Mutations in a nanobody designed against primosomal protein I

The target was primosomal protein I from Enterobacterales, possibly a single domain of it.

Target sequence: MARIRTIKPEFWTDEDMAEVSEPACLLAIGLLNYADDEGYFNANPKLIKAAVFPIREPSVPIPVLIRELSNCGYLSMFSTPDGKHFGVITNFLKHQVVNKPKESKIKGLPIVPYEYGTDTVQVPLGMDQGSGK

Starting nanobody, numbered sequentially along the chain: QVQLVESGGGSVQPGESLRLSCQASGRSVSDYSMAWYRQAPGKQRELVARILRSGRTFYGDSAWGRFTISRDNTRNTVYLQMTSLNVEDTAVYYCNGFPVRQDGPYELEDYWGRGTQVTVSS

The predicted pose of the binder on its target:
Amino acid sequence: MARIRTIKPEFWTDEDMAEVSEPACLLAIGLLNYADDEGYFNANPKLIKAAVFPIREPSVPIPVLIRELSNCGYLSMFSTPDGKHFGVITNFLKHQVVNKPKESKIKGLPIVPYEYGTDTVQVPLGMDQGSGK
Amino acid sequence: QVQLVESGGGSVQPGESLRLSCQASGRSVSDYSMAWYRQAPGKQRELVARILRSGRTFYGDSAWGRFTISRDNTRNTVYLQMTSLNVEDTAVYYCNGFPVRQDGPYELEDYWGRGTQVTVSS
């Protein structure tokens, strides 16, 4: 269920977001509305399409846009043993003010490496710091 | 299209260092988010390190503090400096290029090298 979210000015000056395409940037914003109050979401492309692009057809396949956002550190992707795919918006709670947040139903799930294509990268949970080293 | 060729793998003893190279041809490494992945027998492929066009780097849990990714645009090469190697670092290491899509035609697939073997044994 979609929620009203905010976009802080720092979103527009984030150098890592300059690495992604304009459609990926649009998806990044739309995922703020789609994600739960802790920033977790179901990464099924059909569900993402229905939530973020219900009318328009994105110019780039959603799995590719997700990989752009994961590769630059905006998303952390993972799977569960039953083969379902999920993601979390990195530092979501740092950037959103959520009134009476609902507990994520995804956060506590058992995690295996993400299988969203063999070339998709996971950032381990709790380790989302690119140090610039 | 781009071709990636890894080199620098080999057999070393625990505690030693090794430097991997990934030579790109066809396109500049500066057009891609470049990464090193590895895959040990019976395990899934995992991220070791990534370097963005901006130069910002990310490291997987297994590499943190011991490995350094770098890029030389003049040589069109990406490096992985590995130190303090242990037996758990034994794997095939793959170079990866993920296309950046700000202004150009979209490429739908990553580019992968064929891999270079690293073996750490006493």

All structures and binding effects described here came from computation rather than measurement.

The first candidate was Y106M+D110N, in the binder's CDR3. Tyr106 had rested against target Ser21, Pro23 and Val60, and Asp110 had formed a salt bridge with target Arg67. Predicted binding was diminished, and the starting design remained the parent sequence. The candidate could not be placed reliably on the target. Losing the aromatic ring, the negative charge or both may have been responsible.

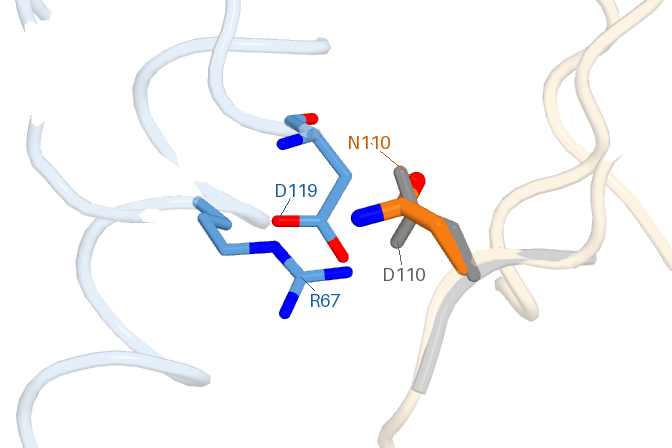
D110N overlaid on the earlier design's pose near target Arg67 and Asp119, with the old side chain gray, the new one orange and target residues blue. Dashes in these pictures mark polar contacts in a single prediction; the discussion ignores those that don't recur across predictions.

P105N changed a CDR3 proline that had no steady contact with the target. Carrying it, the binder formed a stronger predicted interaction than the parent sequence did, and this candidate became the new parent. Asn105 made no steady contact either, but the pose shifted and binder Trp112 came to lie against target Val121. The benefit was probably indirect, perhaps because removing the proline ring let the loop settle differently.

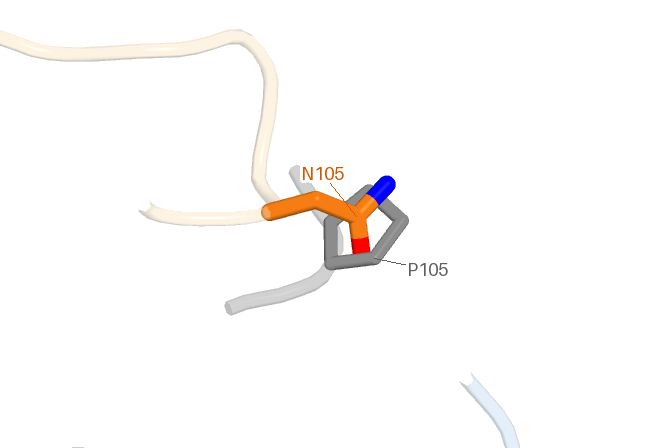
P105N, with no target residue near enough to be drawn.

R50I+F98Q altered CDR2 and CDR3 together. Binder Arg50 had packed against and hydrogen-bonded to target Asn71, close to the like charge of target Arg67, while binder Phe98 had lain across target Arg67, Glu68 and Asn71. The pair strongly disfavored modelled binding and was dropped. No dependable pose emerged. Isoleucine could not supply the side-chain hydrogen bond and glutamine lacked the aromatic face, but their effects could not be separated.

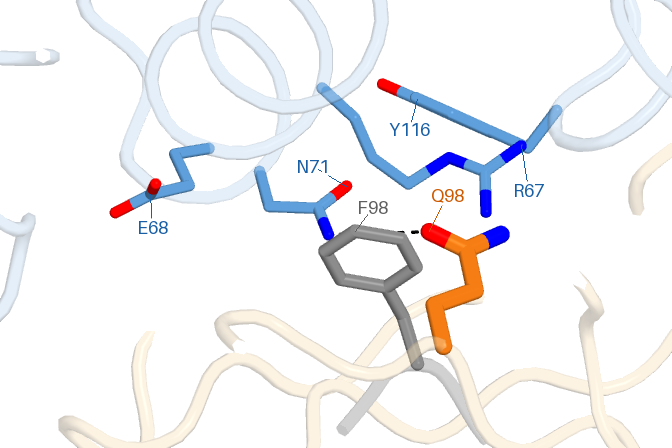
F98Q with target Arg67, Glu68, Asn71 and Tyr116.

F98R alone replaced the ring that had covered target Arg67, Glu68 and Asn71. For this binder, the predicted association was heavily disfavored relative to the parent sequence, which was kept. Its placement on the target was uncertain. Arginine could in principle have paired with Glu68, but it also brought a positive charge near Arg67 and gave up a rigid packing surface.

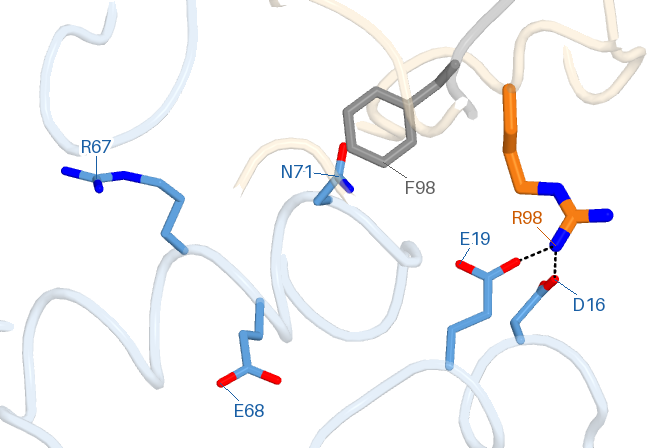
F98R with target Asp16, Glu19, Arg67, Glu68 and Asn71.

R50H changed only the binder arginine that had hydrogen-bonded to target Asn71 and sat near target Arg67. After this mutation, the binder was predicted to hold the target far more loosely, so the parent sequence stood. No trustworthy pose was found. Histidine should have eased the charge repulsion, which suggested that arginine's reach and hydrogen bonding were worth more than that repulsion cost.

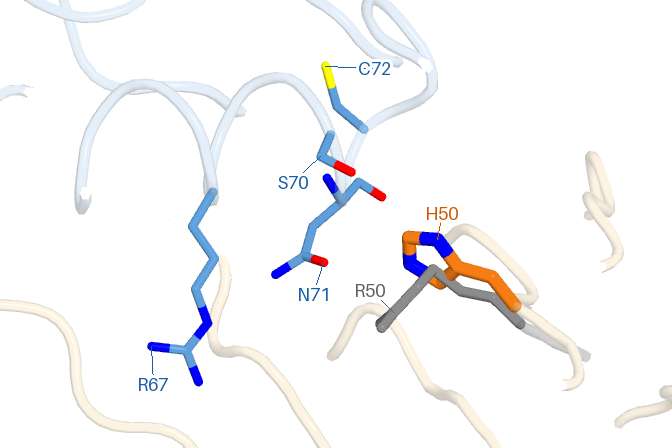
R50H with target Arg67, Ser70, Asn71 and Cys72.

F98M was examined next, again at the binder position that packed against target Arg67, Glu68 and Asn71. Computed binding was greatly diminished, and the mutation was discarded. The binder had no well-defined position on the target. Since methionine is also nonpolar, hydrophobicity alone appeared insufficient, and the flat, rigid shape of phenylalanine probably mattered.

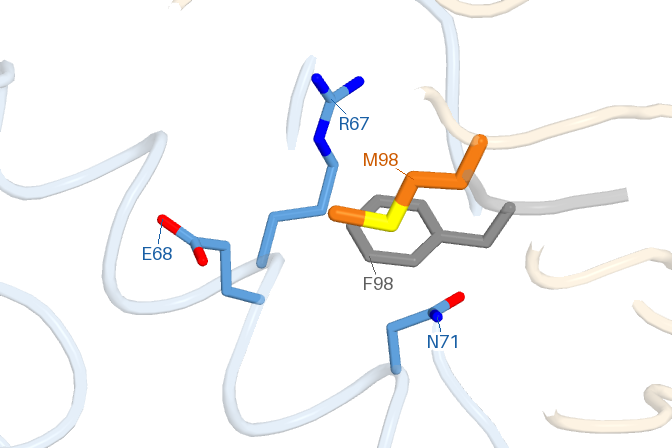
F98M with target Arg67, Glu68 and Asn71.

D110S removed the binder carboxylate that had paired with target Arg67, at a residue that also touched target Val121. Carrying it, the binder formed a far weaker predicted interaction, and the parent sequence was retained. The complex could not be modelled with confidence. Both uncharged replacements for Asp110 had now appeared in poorer candidates, and this single mutation pointed to the salt bridge as a likely anchor.

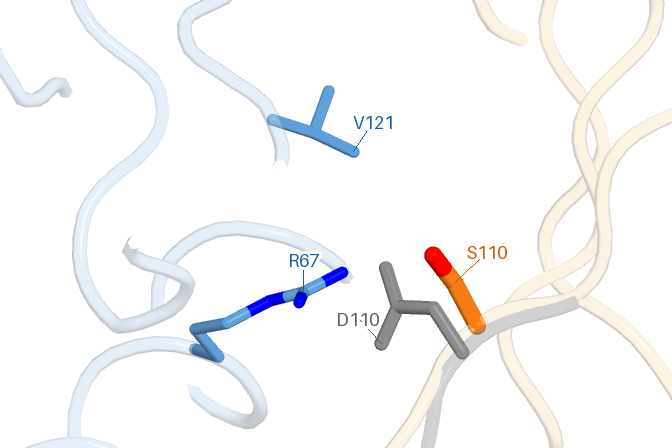
D110S with target Arg67 and Val121.

R53K exchanged basic residues in CDR2, where Arg53 had packed against target Glu19 and hydrogen-bonded to it through the binder's backbone. The mutation had a neutral influence on predicted binding and was not adopted. Lys53 kept both interactions, which probably explained the tolerance. The pose shifted, and binder Tyr106 left target Ser21 and Pro23 while binder Leu108 left target Val64, at no evident net cost.

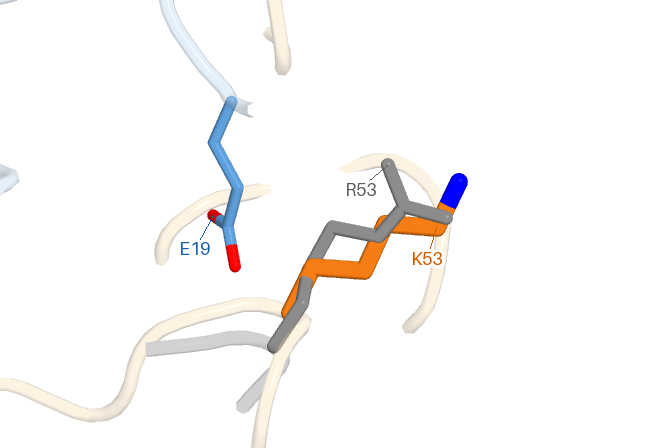
R53K beside target Glu19.

D31T+R101P combined a CDR1 position that had no steady target contact with a CDR3 arginine that only grazed target Glu19 and Val20. For this candidate, the modelled association was favored over the parent sequence, and both mutations were carried forward. Thr31 stayed clear of the target, whereas Pro101 packed against target Val60, Val64 and Glu68. In the shifted pose, binder Arg53 gained a hydrogen bond to the backbone of target Glu19, and binder Tyr106 met target Pro61. Binder Leu52 and Ser54 lost contact with target Asp16, as did binder Val100 with target Glu19. A compact nonpolar ring plausibly suited the valines, although neither mutation was tested alone.

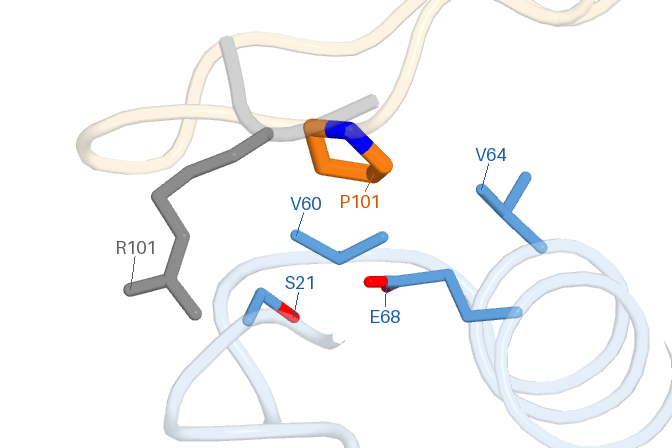
R101P with target Ser21, Val60, Val64 and Glu68, the old binder overlaid on the new pose.

P101R+G104P replaced the binder proline lying on target Val60, Val64 and Glu68, along with a glycine that skimmed target Ser59 and Val60. After these mutations, the binder was expected to hold on more loosely, and neither was kept. Arg101 still touched Glu68 and bonded backbone to backbone with target Glu19 and Ser21, but it did not cover the valines. Pro104 remained marginal. The pose moved, restoring binder contacts with target Asp16 and Asn71 while binder Arg53 lost hydrogen bonds to Glu19. The new contacts apparently did not repay the losses.

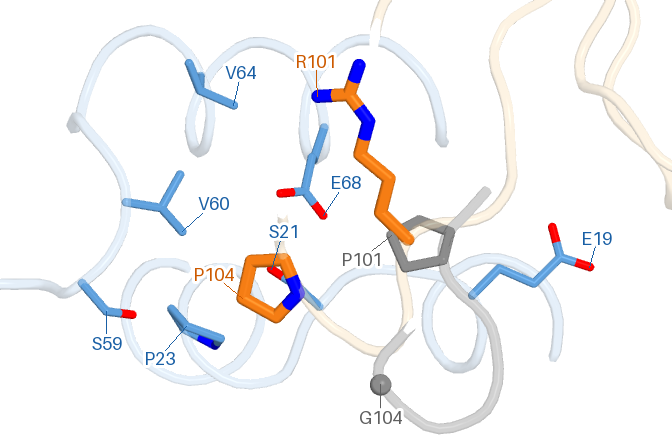
P101R+G104P with target Glu19, Ser21, Pro23, Ser59, Val60, Val64 and Glu68, the old binder overlaid on the new pose.

E107S+E109P changed CDR3 glutamates that had only brushed target Val64 and Val121, respectively. Predicted binding was sharply diminished, leaving the parent sequence in place. Neither new residue made steady contact. The pose shifted so that binder Tyr106 regained target Ser21 and Pro23, but binder Pro101 left target Val60 and Val64, and binder Arg53 lost its bond to the target Glu19 backbone. Altered loop shape or charge may therefore have disturbed contacts some distance away.

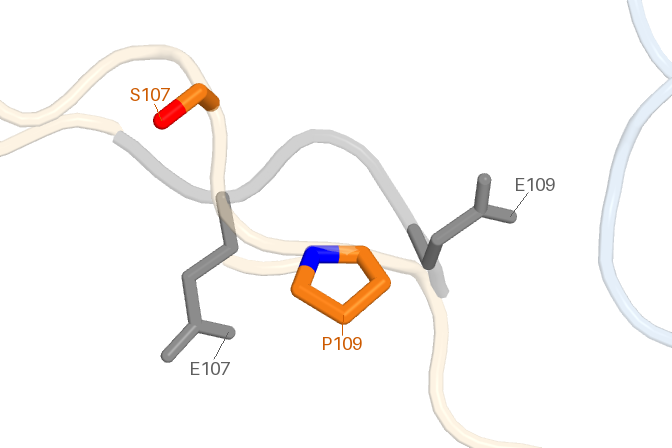
E107S+E109P, with the old binder overlaid on the new pose and no target residue within drawing range.

G104P by itself replaced the binder glycine at the edge of target Ser59 and Val60. Carrying it, the binder formed a weaker computed interaction than the parent sequence, and it was set aside. Pro104 had no steady contact. The pose changed, and binder Pro101 traded target Val60, Val64 and Glu68 for Ser21, while binder Phe98 picked up target Asn71. Glycine probably allowed a backbone conformation that proline could not adopt, which could also have contributed to the result for P101R+G104P.

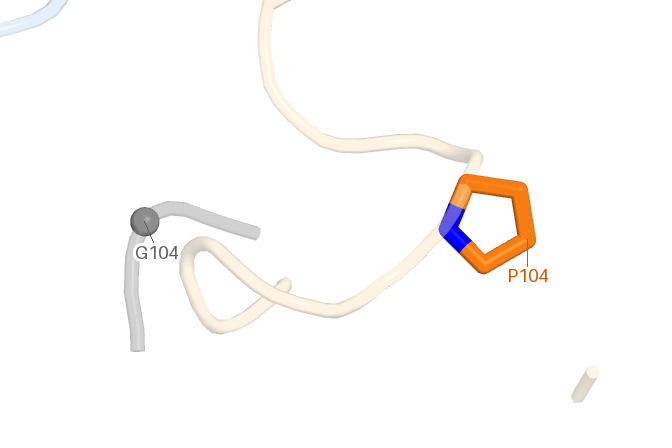
G104P, with the old binder overlaid on the new pose and no target residue close enough to show.

F98L+G104W replaced the binder ring lying on target Arg67 and Glu68 and the glycine near target Ser59 and Val60. These mutations strongly disfavored predicted binding and were not retained. No credible pose resulted. The outcome matched the other replacements of Phe98, although a bulky tryptophan in place of glycine could also have disrupted the loop.

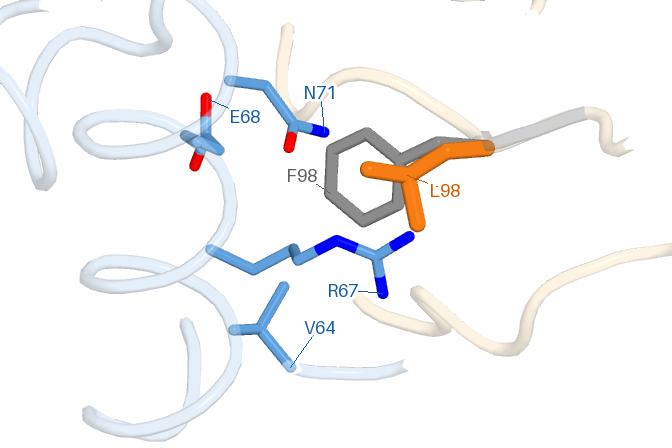
F98L overlaid on the earlier design's pose with target Val64, Arg67, Glu68 and Asn71.

R53Y changed the binder arginine that by now formed a salt bridge with target Glu19, as well as hydrogen bonds involving each partner's backbone. For this binder, the predicted association was disfavored relative to the parent sequence, which stayed unchanged. In a shifted pose, Tyr53 kept only the hydrogen bond to the Glu19 backbone. Together with the earlier tolerance of lysine, this suggested a preference for a long, positively charged side chain.

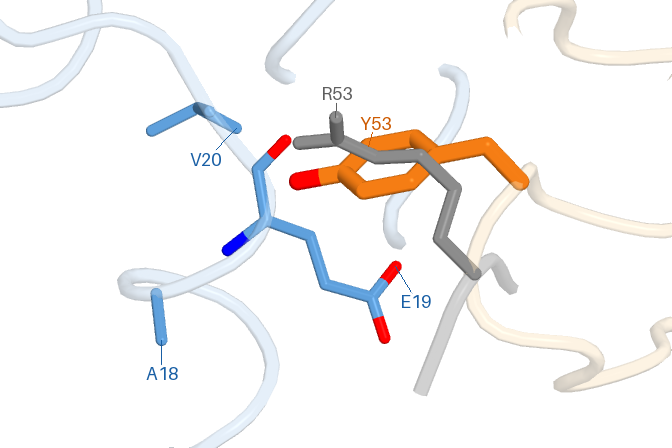
R53Y with target Ala18, Glu19 and Val20.

L108I altered a CDR3 leucine that had no steady target contact in the current parent sequence. After the mutation, the binder held on more loosely in the prediction, so leucine stayed. Ile108 lightly touched target Val64 and Met127. As the pose moved, binder Val100 gained target Val20, but binder Pro101, Tyr106 and Trp112 lost target Val64, Pro61 and Thr118, respectively. Branching close to the backbone may have reshaped the loop.

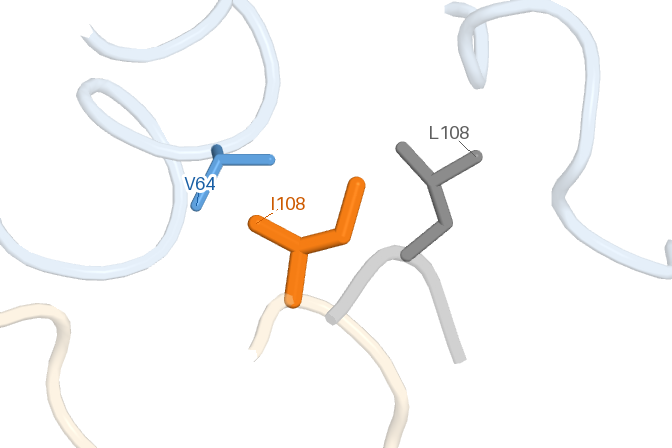
L108I beside target Val64.

S54I was examined in CDR2, where Ser54 had hydrogen-bonded to target Glu19 through both its side chain and its backbone. Predicted binding was enhanced, and the mutation was kept. Ile54 preserved the backbone bond and packed against target Asp16, Ala18 and Glu19, while a shift in pose took binder Trp112 off target Thr118. Covering the alanine and the carbon portions of the acidic side chains evidently outweighed the lost hydroxyl bond.

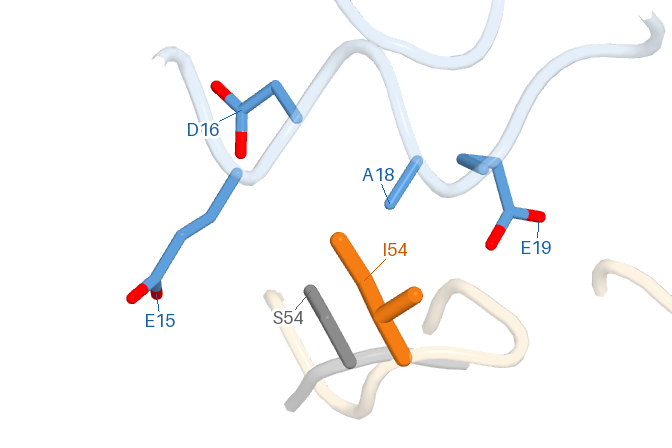
S54I with target Glu15, Asp16, Ala18 and Glu19.

That candidate, carrying D31T+S54I+R101P+P105N, was the best overall. Its predicted binding was far better than that of the starting design, although the modelled interface was only moderately confident.

Final sequence: QVQLVESGGGSVQPGESLRLSCQASGRSVSTYSMAWYRQAPGKQRELVARILRIGRTFYGDSAWGRFTISRDNTRNTVYLQMTSLNVEDTAVYYCNGFPVPQDGNYELEDYWGRGTQVTVSS

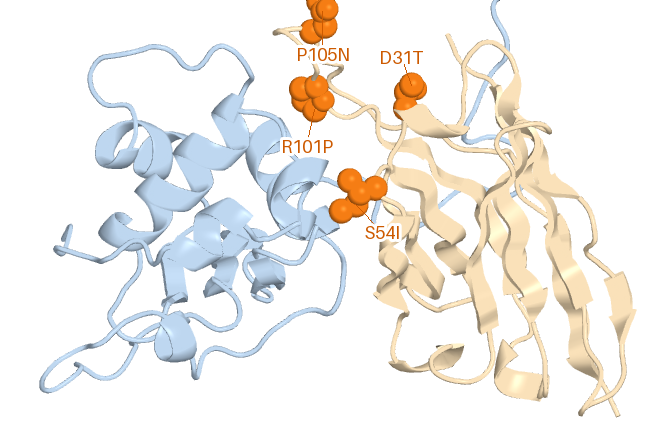
The whole final complex, with the target pale blue, the binder pale orange and side chains that differ from the start as orange spheres.

Against the target helix bearing Arg67, Glu68 and Asn71, the predictions favored an aromatic ring at binder position 98, a carboxylate at 110 and arginine at 50. In the final model, binder Arg50 also paired with target Glu115, which accepted a hydrogen bond from the binder's framework Tyr37. Around target Asp16, Ala18 and Glu19, the predictions favored a basic residue at binder position 53 and a branched nonpolar one at 54. Binder Arg56 paired with target Asp16, and binder Leu52 and Phe58 covered target Cys72, though these positions were never varied.

The target patch around Val60, Pro61 and Val64 appeared to suit nonpolar packing from binder Pro101 and Tyr106. The predictions favored asparagine over proline at binder position 105, and retaining Gly104, Leu108 and the Glu107 and Glu109 pair, even though these scarcely touched the target. They argued against replacing binder Phe98 or Arg50, removing the charge at 53 or 110, or making CDR3 changes that drew Pro101 away from the target's valines.